The target is a rubrerythrin diiron-binding domain-containing protein from Desulfobacterales: MFTLADIRFIAIQIERNGEAVYLKASQRAADPQVAGLLEHMAEQENAHARWFAQLDVGRPFTPKDRQIHDLGRDLLKSMMAQQTFSLDENRLSAATELKEVLNQSLELEEDTILFYEMLYSFLDHSETMLQLERIINEERSHIDQLNEMNKMLNSADRDTSI

The starting design is an 85-residue minibinder: SKRELERRIRELEEAIRQADSPNAPSVIVAALLLIGAALDAATEPEDARAANRIYLKLMRAVYGGRDTSEIHRDLLRLGKKIARQ

Modelled complex:
């Protein structure tokens, strides 16, 4: 049966992937301000992973509508098998431009926010909901930071040809 | 897989017409089945990602008690796009 423990495991995987991506991107960034921002974002992803790891998920989720639950679970498992919530590690490894990594990270952050908002809909404990809201808001701020980094890279690039 | 996709499109359209609410269980089941068929038939990464995002929005709306009408419209549009490939 698909449970809050399964969702917790997925969330930890998302945060660990995000941490690794931002650390690697920091090492590629020539601008110290960009590198510093990426390193800080990686630290936040690490803190999120630790919070999810300590989350008490208790008993299995008891569905109100079993058919919807079972179909939803099977689809989520299929999506996880396709690695929908992680960056394409082969594409990231082959990337020659930091800008490509930042754009891929924007997509990951958007999908992560949707996934955490879905998790929020399962919760009924107010302290856990407040902490998840804080994590969601930090992921939203990552989108703002990634967009700001793209602006910084465009300003620093003397060759703006295309 | 394209044949299955086309069948699921028709089933969702019919479920919407027959149900009293876009959130009726019969409509949600038809939508989930269509998402699965779309994921199976999609050949472009962006179409698979769009299907995944529609799944997340649908489940958030279902568990959050929110209206699903727009989600069904987006899903039908995506399904029909994939079916034309």
């Amino acid at each position: 049966m698909f449970t809050l423990a399964d969702i917790r495991f997925i969330a930890i995987q998302i945060e660990r992937n995000g941490e690794a991506v931002y650390l690697k991107a920091s090492q590629r960034a020539a601008d110290p301000q960009v590198a510093g921002l990426l390193e800080h974002m990686a630290e936040q992803e690490n803190a999120h992973a630790r919070w999810f790891a300590q989350l008490d998920v208790g008993r299995p989720f008891t569905p109100k509508d079993r058919q919807i639950h079972d179909l939803g679970r099977d689809l989520l498992k299929s999506m996880m098998a396709q690695q929908t919530f992680s960056l394409d590690e082969n594409r990231l490894s082959a990337a020659t431009e930091l800008k490509e990594v930042l754009n891929q990270s924007l997509e990951l952050e958007e999908d992560t926010i949707l996934f955490y908002e879905m998790l929020y809909s399962f919760l009924d404990h107010s302290e856990t909901m407040l902490q998840l809201e804080r994590i969601i808001n930090e992921e939203r701020s990552h989108i703002d930071q990634l967009n700001e980094m793209n602006k910084m890279l465009n300003s620093a690039d003397r060759d703006t040809s295309i | 897989s394209k044949r299955e996709l086309e069948r699921r499109i028709r089933e969702l359209e019919e479920a919407i017409r027959q149900a009293d609410s876009p959130n009726a269980p019969s409509v949600i089941v038809a939508a989930l089945l269509l998402i699965g068929a779309a994921l199976d038939a999609a050949t472009e990464p962006e179409d698979a990602r769009a299907a995944n995002r529609i799944y997340l929005k649908l489940m958030r709306a279902v568990y959050g008690g929110r209206d699903t009408s727009e989600i069904h419209r987006d899903l039908l549009r995506l399904g029909k796009k994939i079916a034309r490939q």

The site is a mostly helical surface of the target. Its hydrophobic part includes Ile68, Leu71, Leu75, Met79, Phe85, Leu114 and Met118, bordered by the acidic Glu107, Glu110, Asp111 and Glu117. Binder helix 2 lies along target residues 67 to 75, and helix 3 covers the rest.

All structures and binding changes here are computed predictions, not laboratory measurements. Each mutant is compared with the parent, the best design up to that point.

## Mutant 1

P25N+E46R is predicted to stabilize the complex and becomes the parent. In binder helix 2, Pro25 only grazes target Asp65 and Ile68, whereas Asn25 packs against both and donates a hydrogen bond to Asp65, which proline cannot do. Position 46 in helix 3 makes no steady contact either way, and binder Arg53 loses its salt bridge to target Glu110. The new hydrogen bond may help, but so may added positive charge facing an acidic target.

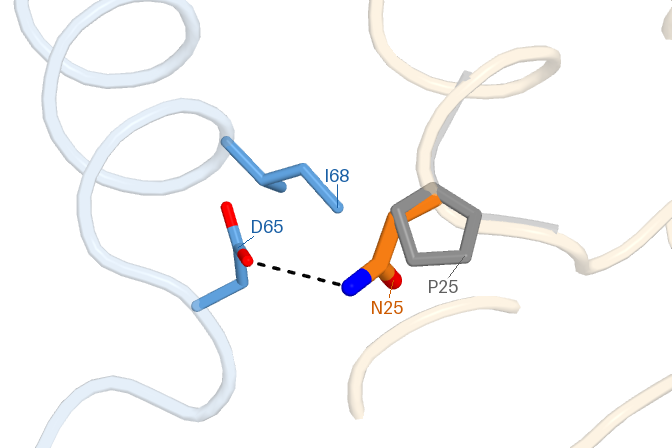
P25N beside target Asp65 and Ile68, with the old side chain gray, the new one orange and target residues blue. The close-ups each come from a single predicted structure, whose polar contacts are dashed; the description keeps to bonds found in a majority of the models.

## Mutant 2

V29T+I35M+R49K scores far below the parent. Binder Arg49 forms salt bridges with target Glu110 and Asp111 and hydrogen-bonds to the backbone of Glu107; Lys49 keeps only packing on Glu107. Thr29 loosens valine's hold on target Gln67 and Leu71, while Met35 still meets Leu75. Lysine may lack the reach and branched hydrogen bonding of arginine, though the polar threonine could share the blame.

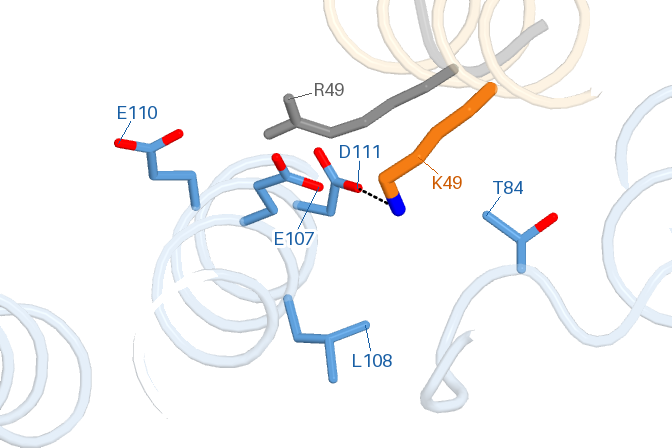
R49K with target Glu107, Glu110 and Asp111.

## Mutant 3

With N25P+R60S, predicted binding is essentially unchanged, and the parent stays. Restoring binder Pro25 removes the hydrogen bond to target Asp65. Ser60 gives up arginine's salt bridge to target Glu117 but still touches Met118. Either both interactions matter little or the edits offset each other.

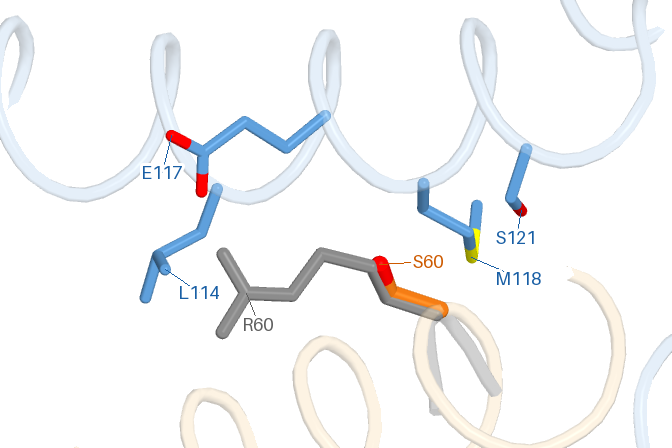
R60S near target Glu117 and Met118.

## Mutant 4

G36F+R49N is predicted to destabilize the complex severely. No reliable binding pose emerges, so only the parent's contacts offer clues. Binder Gly36 sits just within reach of target Leu75, where a phenyl ring might not fit, and Asn49 has neither the length nor the charge that arginine brings to the acidic cluster.

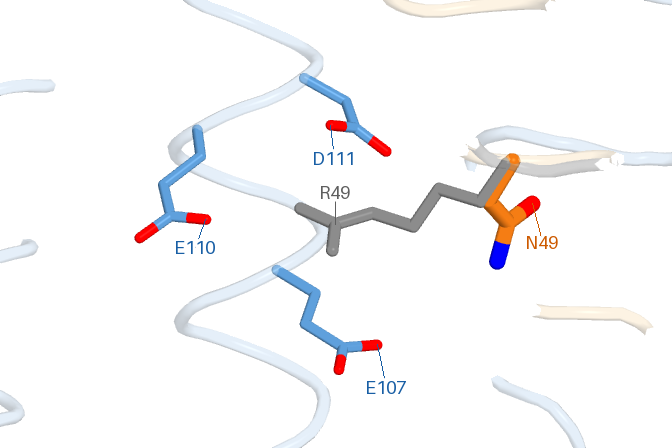
R49N overlaid on the parent's pose, with target Glu107, Glu110 and Asp111.

## Mutant 5

I28H+R49N falls far below the parent. Binder Asn49 loses the links to target Glu107, Glu110 and Asp111 and merely brushes Thr84. His28 still lies against target Ile68, although it is a more polar partner than isoleucine. The repeated drops suggest that Arg49 matters, but it is never replaced alone.

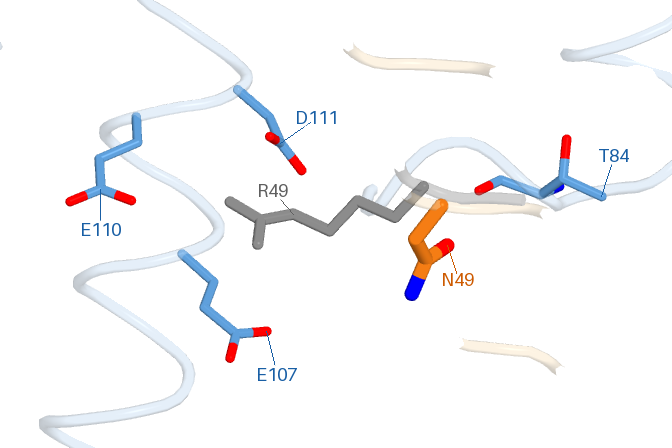
R49N with target Thr84, Glu107, Glu110 and Asp111.

## Mutant 6

For Y55D+L56I+R60K, the model predicts strong destabilization and cannot place the binder with confidence. In the parent, binder Tyr55 covers target Gly72, Leu75, Leu76 and Met79, while Leu56 meets Met79, Leu114, Phe115 and Met118. Putting aspartate's charge on this oily surface is the likeliest cause. The β-branched Ile56 may also fit poorly, while Lys60 at least preserves the charge facing target Glu117.

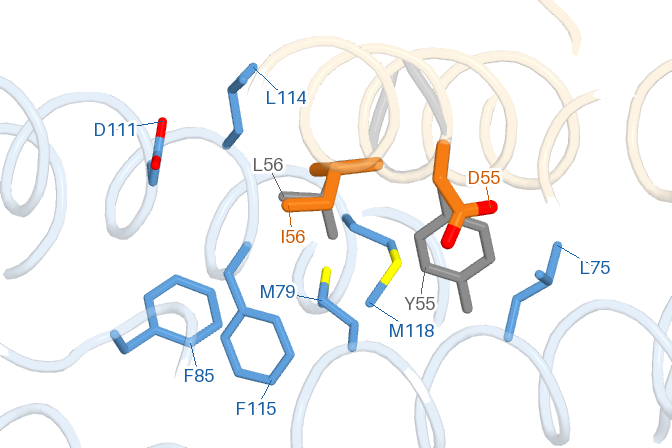
Y55D and L56I overlaid on the parent's pose, among target Leu75, Met79, Leu114 and Met118.

## Mutant 7

L56F+R60A scores above the parent and replaces it. Binder Phe56 keeps leucine's partners and also reaches target Phe85, plausibly filling the hydrophobic pocket more completely. Ala60 retains contact with target Met118 but not Glu117, again suggesting that this salt bridge is dispensable. Alanine also favors helices, so either edit could contribute.

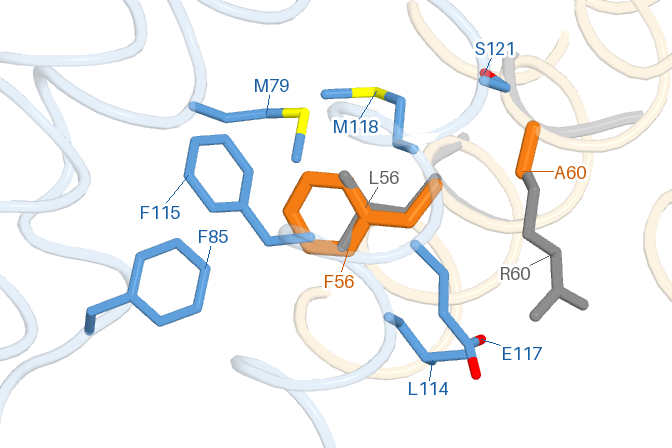
L56F and R60A with target Met79, Phe85, Phe115, Glu117 and Met118.

## Mutant 8

A large predicted destabilization follows V29S+L32N. Binder Ser29 lets go of target Gln67 and Leu71 and only skims Ile68. Asn32 keeps Leu71 but loses leucine's contacts with Ile68 and Leu75, and binder Asn25 also packs less. These polar side chains probably leave the target's hydrophobic ridge poorly covered.

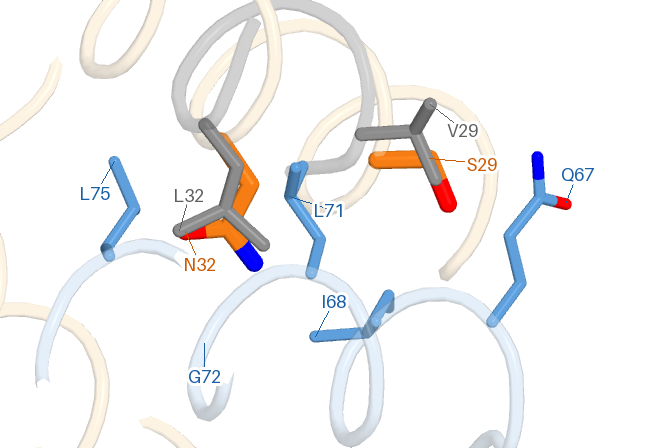
L32N and V29S facing target Gln67, Ile68, Leu71 and Leu75.

## Mutant 9

N52Q+Y55F scores level with the parent and is not kept. Binder Gln52 rests on target Met79 as asparagine does. Phe55 loses tyrosine's hydrogen bond to the backbone of target Gly72, along with the Met118 contact, but still covers Gly72, Leu75, Leu76 and Met79. The ring appears to matter more than the hydroxyl.

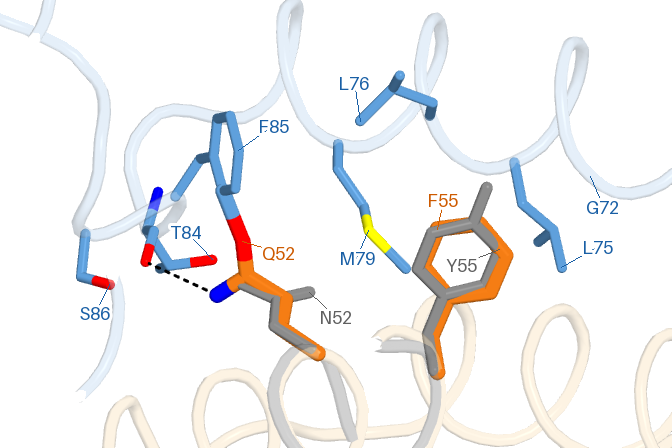
Y55F and N52Q with target Gly72, Leu75, Leu76 and Met79.

## Mutant 10

V29I+L33R+Y55F is predicted to stabilize the complex, and all three edits carry forward. Binder Ile29 keeps valine's partners, target Gln67 and Leu71, and Arg33 lies on Leu71 as leucine does. Phe55 covers target Gly72, Leu75 and Met79 without the hydrogen bond. No new contact accounts for the gain. Since Y55F appears in the neutral mutant 9, the bulkier Ile29 or the charge of Arg33 is a likelier source.

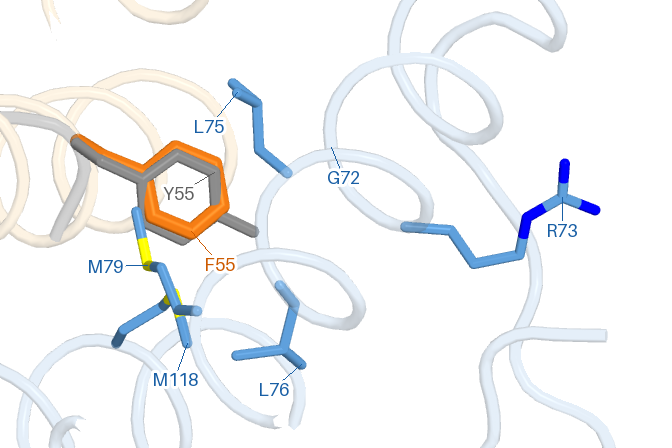
Y55F with target Gly72, Leu75, Leu76 and Met79.

## Mutant 11

R53Y+M59W scores well below the parent, a large loss. Binder Trp59 extends beyond target Met118 to Ile68, His69, Gly72 and Phe122. Tyr53, however, loses the salt bridge to target Asp111, and binder Arg49 no longer packs on that residue. The lost charge pairing, or crowding by the indole, may outweigh the wider contact.

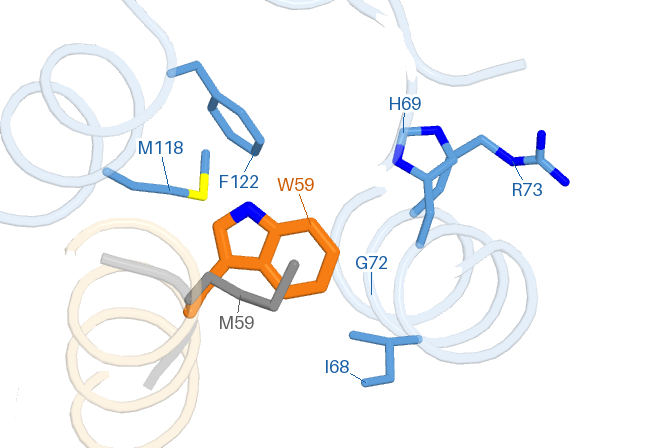
M59W among target Ile68, His69, Gly72, Met118 and Phe122.

## Mutant 12

I28L+I29M is predicted to destabilize the complex sharply. Binder Leu28 still meets target Ile68, and Met29 adds Ile68 to its existing partners. Nearby, binder Asn25 stops packing on target Asp65 and Ile68, and Arg33 leaves Leu71. Side-chain shape may set how helix 2 sits, but the contacts do not fully explain so large a drop.

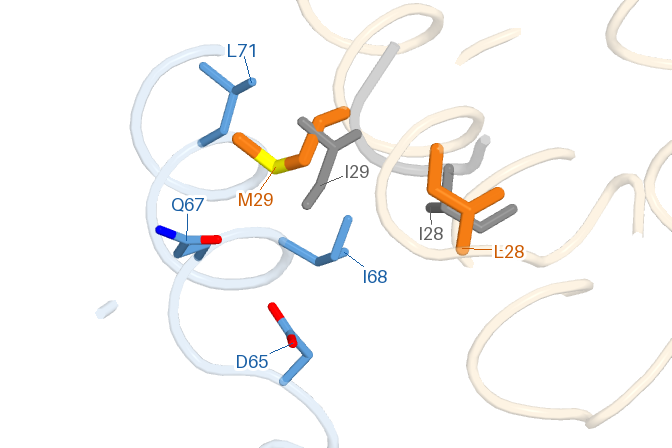
I29M and I28L beside target Asp65, Gln67, Ile68 and Leu71.

## Mutant 13

N25K+I29G+F56S lands far below the parent, with no dependable pose. Serine cannot fill the pocket that binder Phe56 occupies, and Gly29 removes the side chain lying on target Gln67 and Leu71. Lys25 also replaces the hydrogen-bond partner of target Asp65. Stripping packing from both helices probably dominates.

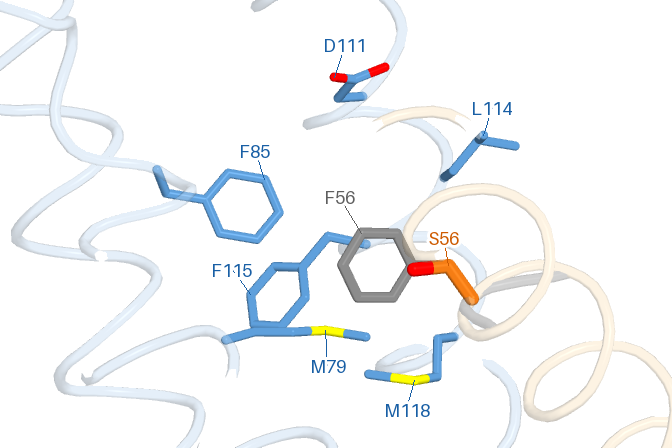
F56S overlaid on the parent's pose, among target Met79, Phe85, Leu114, Phe115 and Met118.

## Mutant 14

The prediction for L32I+F55H is a much less stable complex. Binder Ile32 keeps target Ile68 and Leu71 but misses Leu75. His55 touches target Leu75 and Leu76 while losing Gly72 and Met79. Altered branching at 32 and a smaller, more polar ring at 55 probably both weaken the seal over this hydrophobic helix.

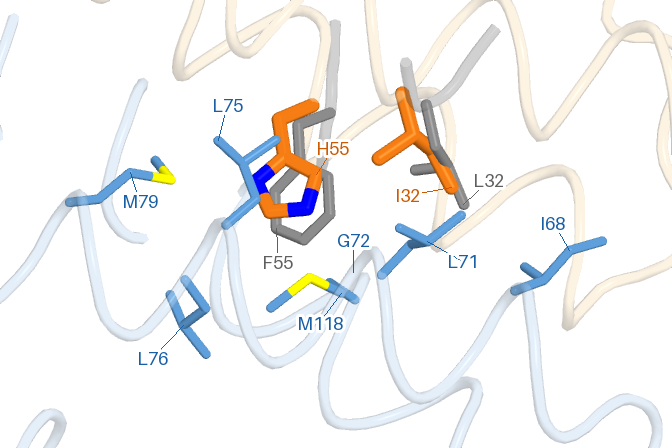
F55H and L32I with target Ile68, Leu71, Gly72, Leu75 and Met79.

## Mutant 15

M59Q+A60Q scores far below the parent. Both binder positions leave target Met118: Gln59 instead meets Met1 and Phe2, hydrogen-bonding to the Phe2 backbone, and Gln60 touches Phe122. The new contacts at the target's N-terminus seem a poor substitute for nonpolar cover over Met118.

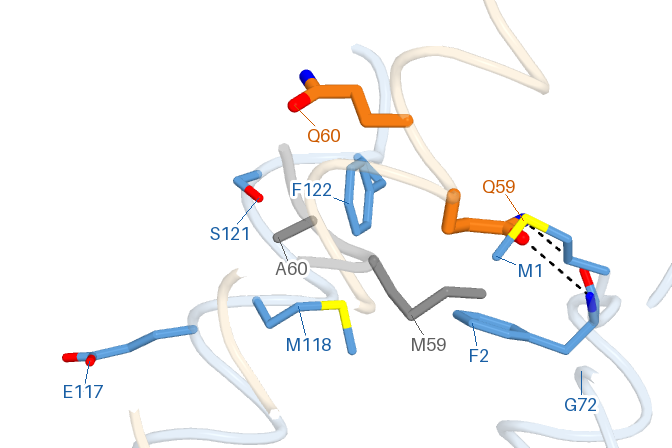
M59Q and A60Q with target Met1, Phe2, Met118 and Phe122.

## Mutant 16

G36I+F55W+A60Q is predicted to destabilize the complex, though less drastically than mutant 15. Binder Ile36 packs on target Leu75, Trp55 adds Leu76 and Met118, and Gln60 trades Met118 for Glu117. Meanwhile binder Leu32 loses target Leu75, and Asn52 loses Met79. The added bulk may displace existing packing.

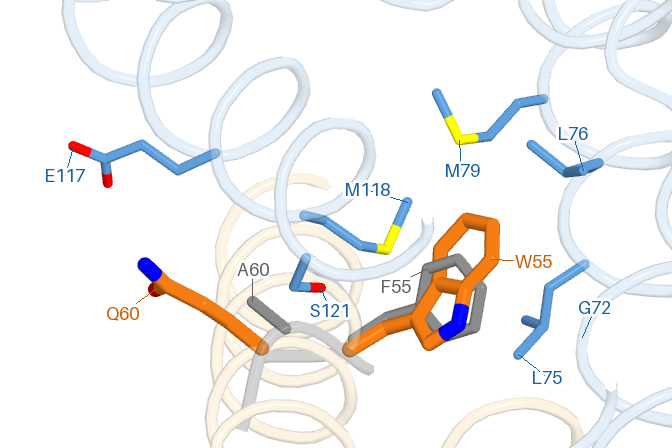
F55W and A60Q with target Gly72, Leu75, Met79, Glu117 and Met118.

## What the predictions favor

The best design is mutant 10, which carries P25N+V29I+L33R+E46R+F55 in place of tyrosine (Y55F)+L56F+R60A. It scores far above the starting design, with a confidently modelled interface.

Its sequence is: SKRELERRIRELEEAIRQADSPNANSVIIAALRLIGAALDAATEPRDARAANRIFFKLMAAVYGGRDTSEIHRDLLRLGKKIARQ

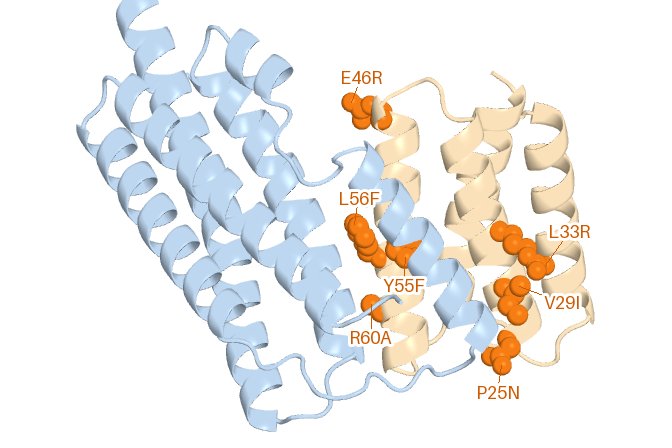
The final complex, with the target pale blue, the binder pale orange and side chains that differ from the start as orange spheres.

Every mutant combines edits, so preferences at single positions remain inferences. The predictions favor a hydrophobic center on binder helix 3: phenylalanine or tyrosine at 55 over target Gly72, Leu75 and Met79, phenylalanine at 56 in the pocket around Phe85 and Phe115, and Met59 on Met118. On helix 2, they favor Ile28, isoleucine or valine at 29, and Leu32 along target Ile68, Leu71 and Leu75.

At the acidic edge, they favor binder Arg49 against target Glu107, Glu110 and Asp111, with Arg53 also pairing with Asp111. Binder position 60 can be small, and the hydrogen bonds from Asn25 and Tyr55 appear optional.

The changes to avoid are polar or very small residues at the main hydrophobic positions, replacement of Arg49 or Arg53, and extra bulk at 36 or tryptophan at 55 or 59. Even similar hydrophobic swaps at 28, 29 and 32 call for caution, since this surface appears to reward a precise fit over a wider footprint.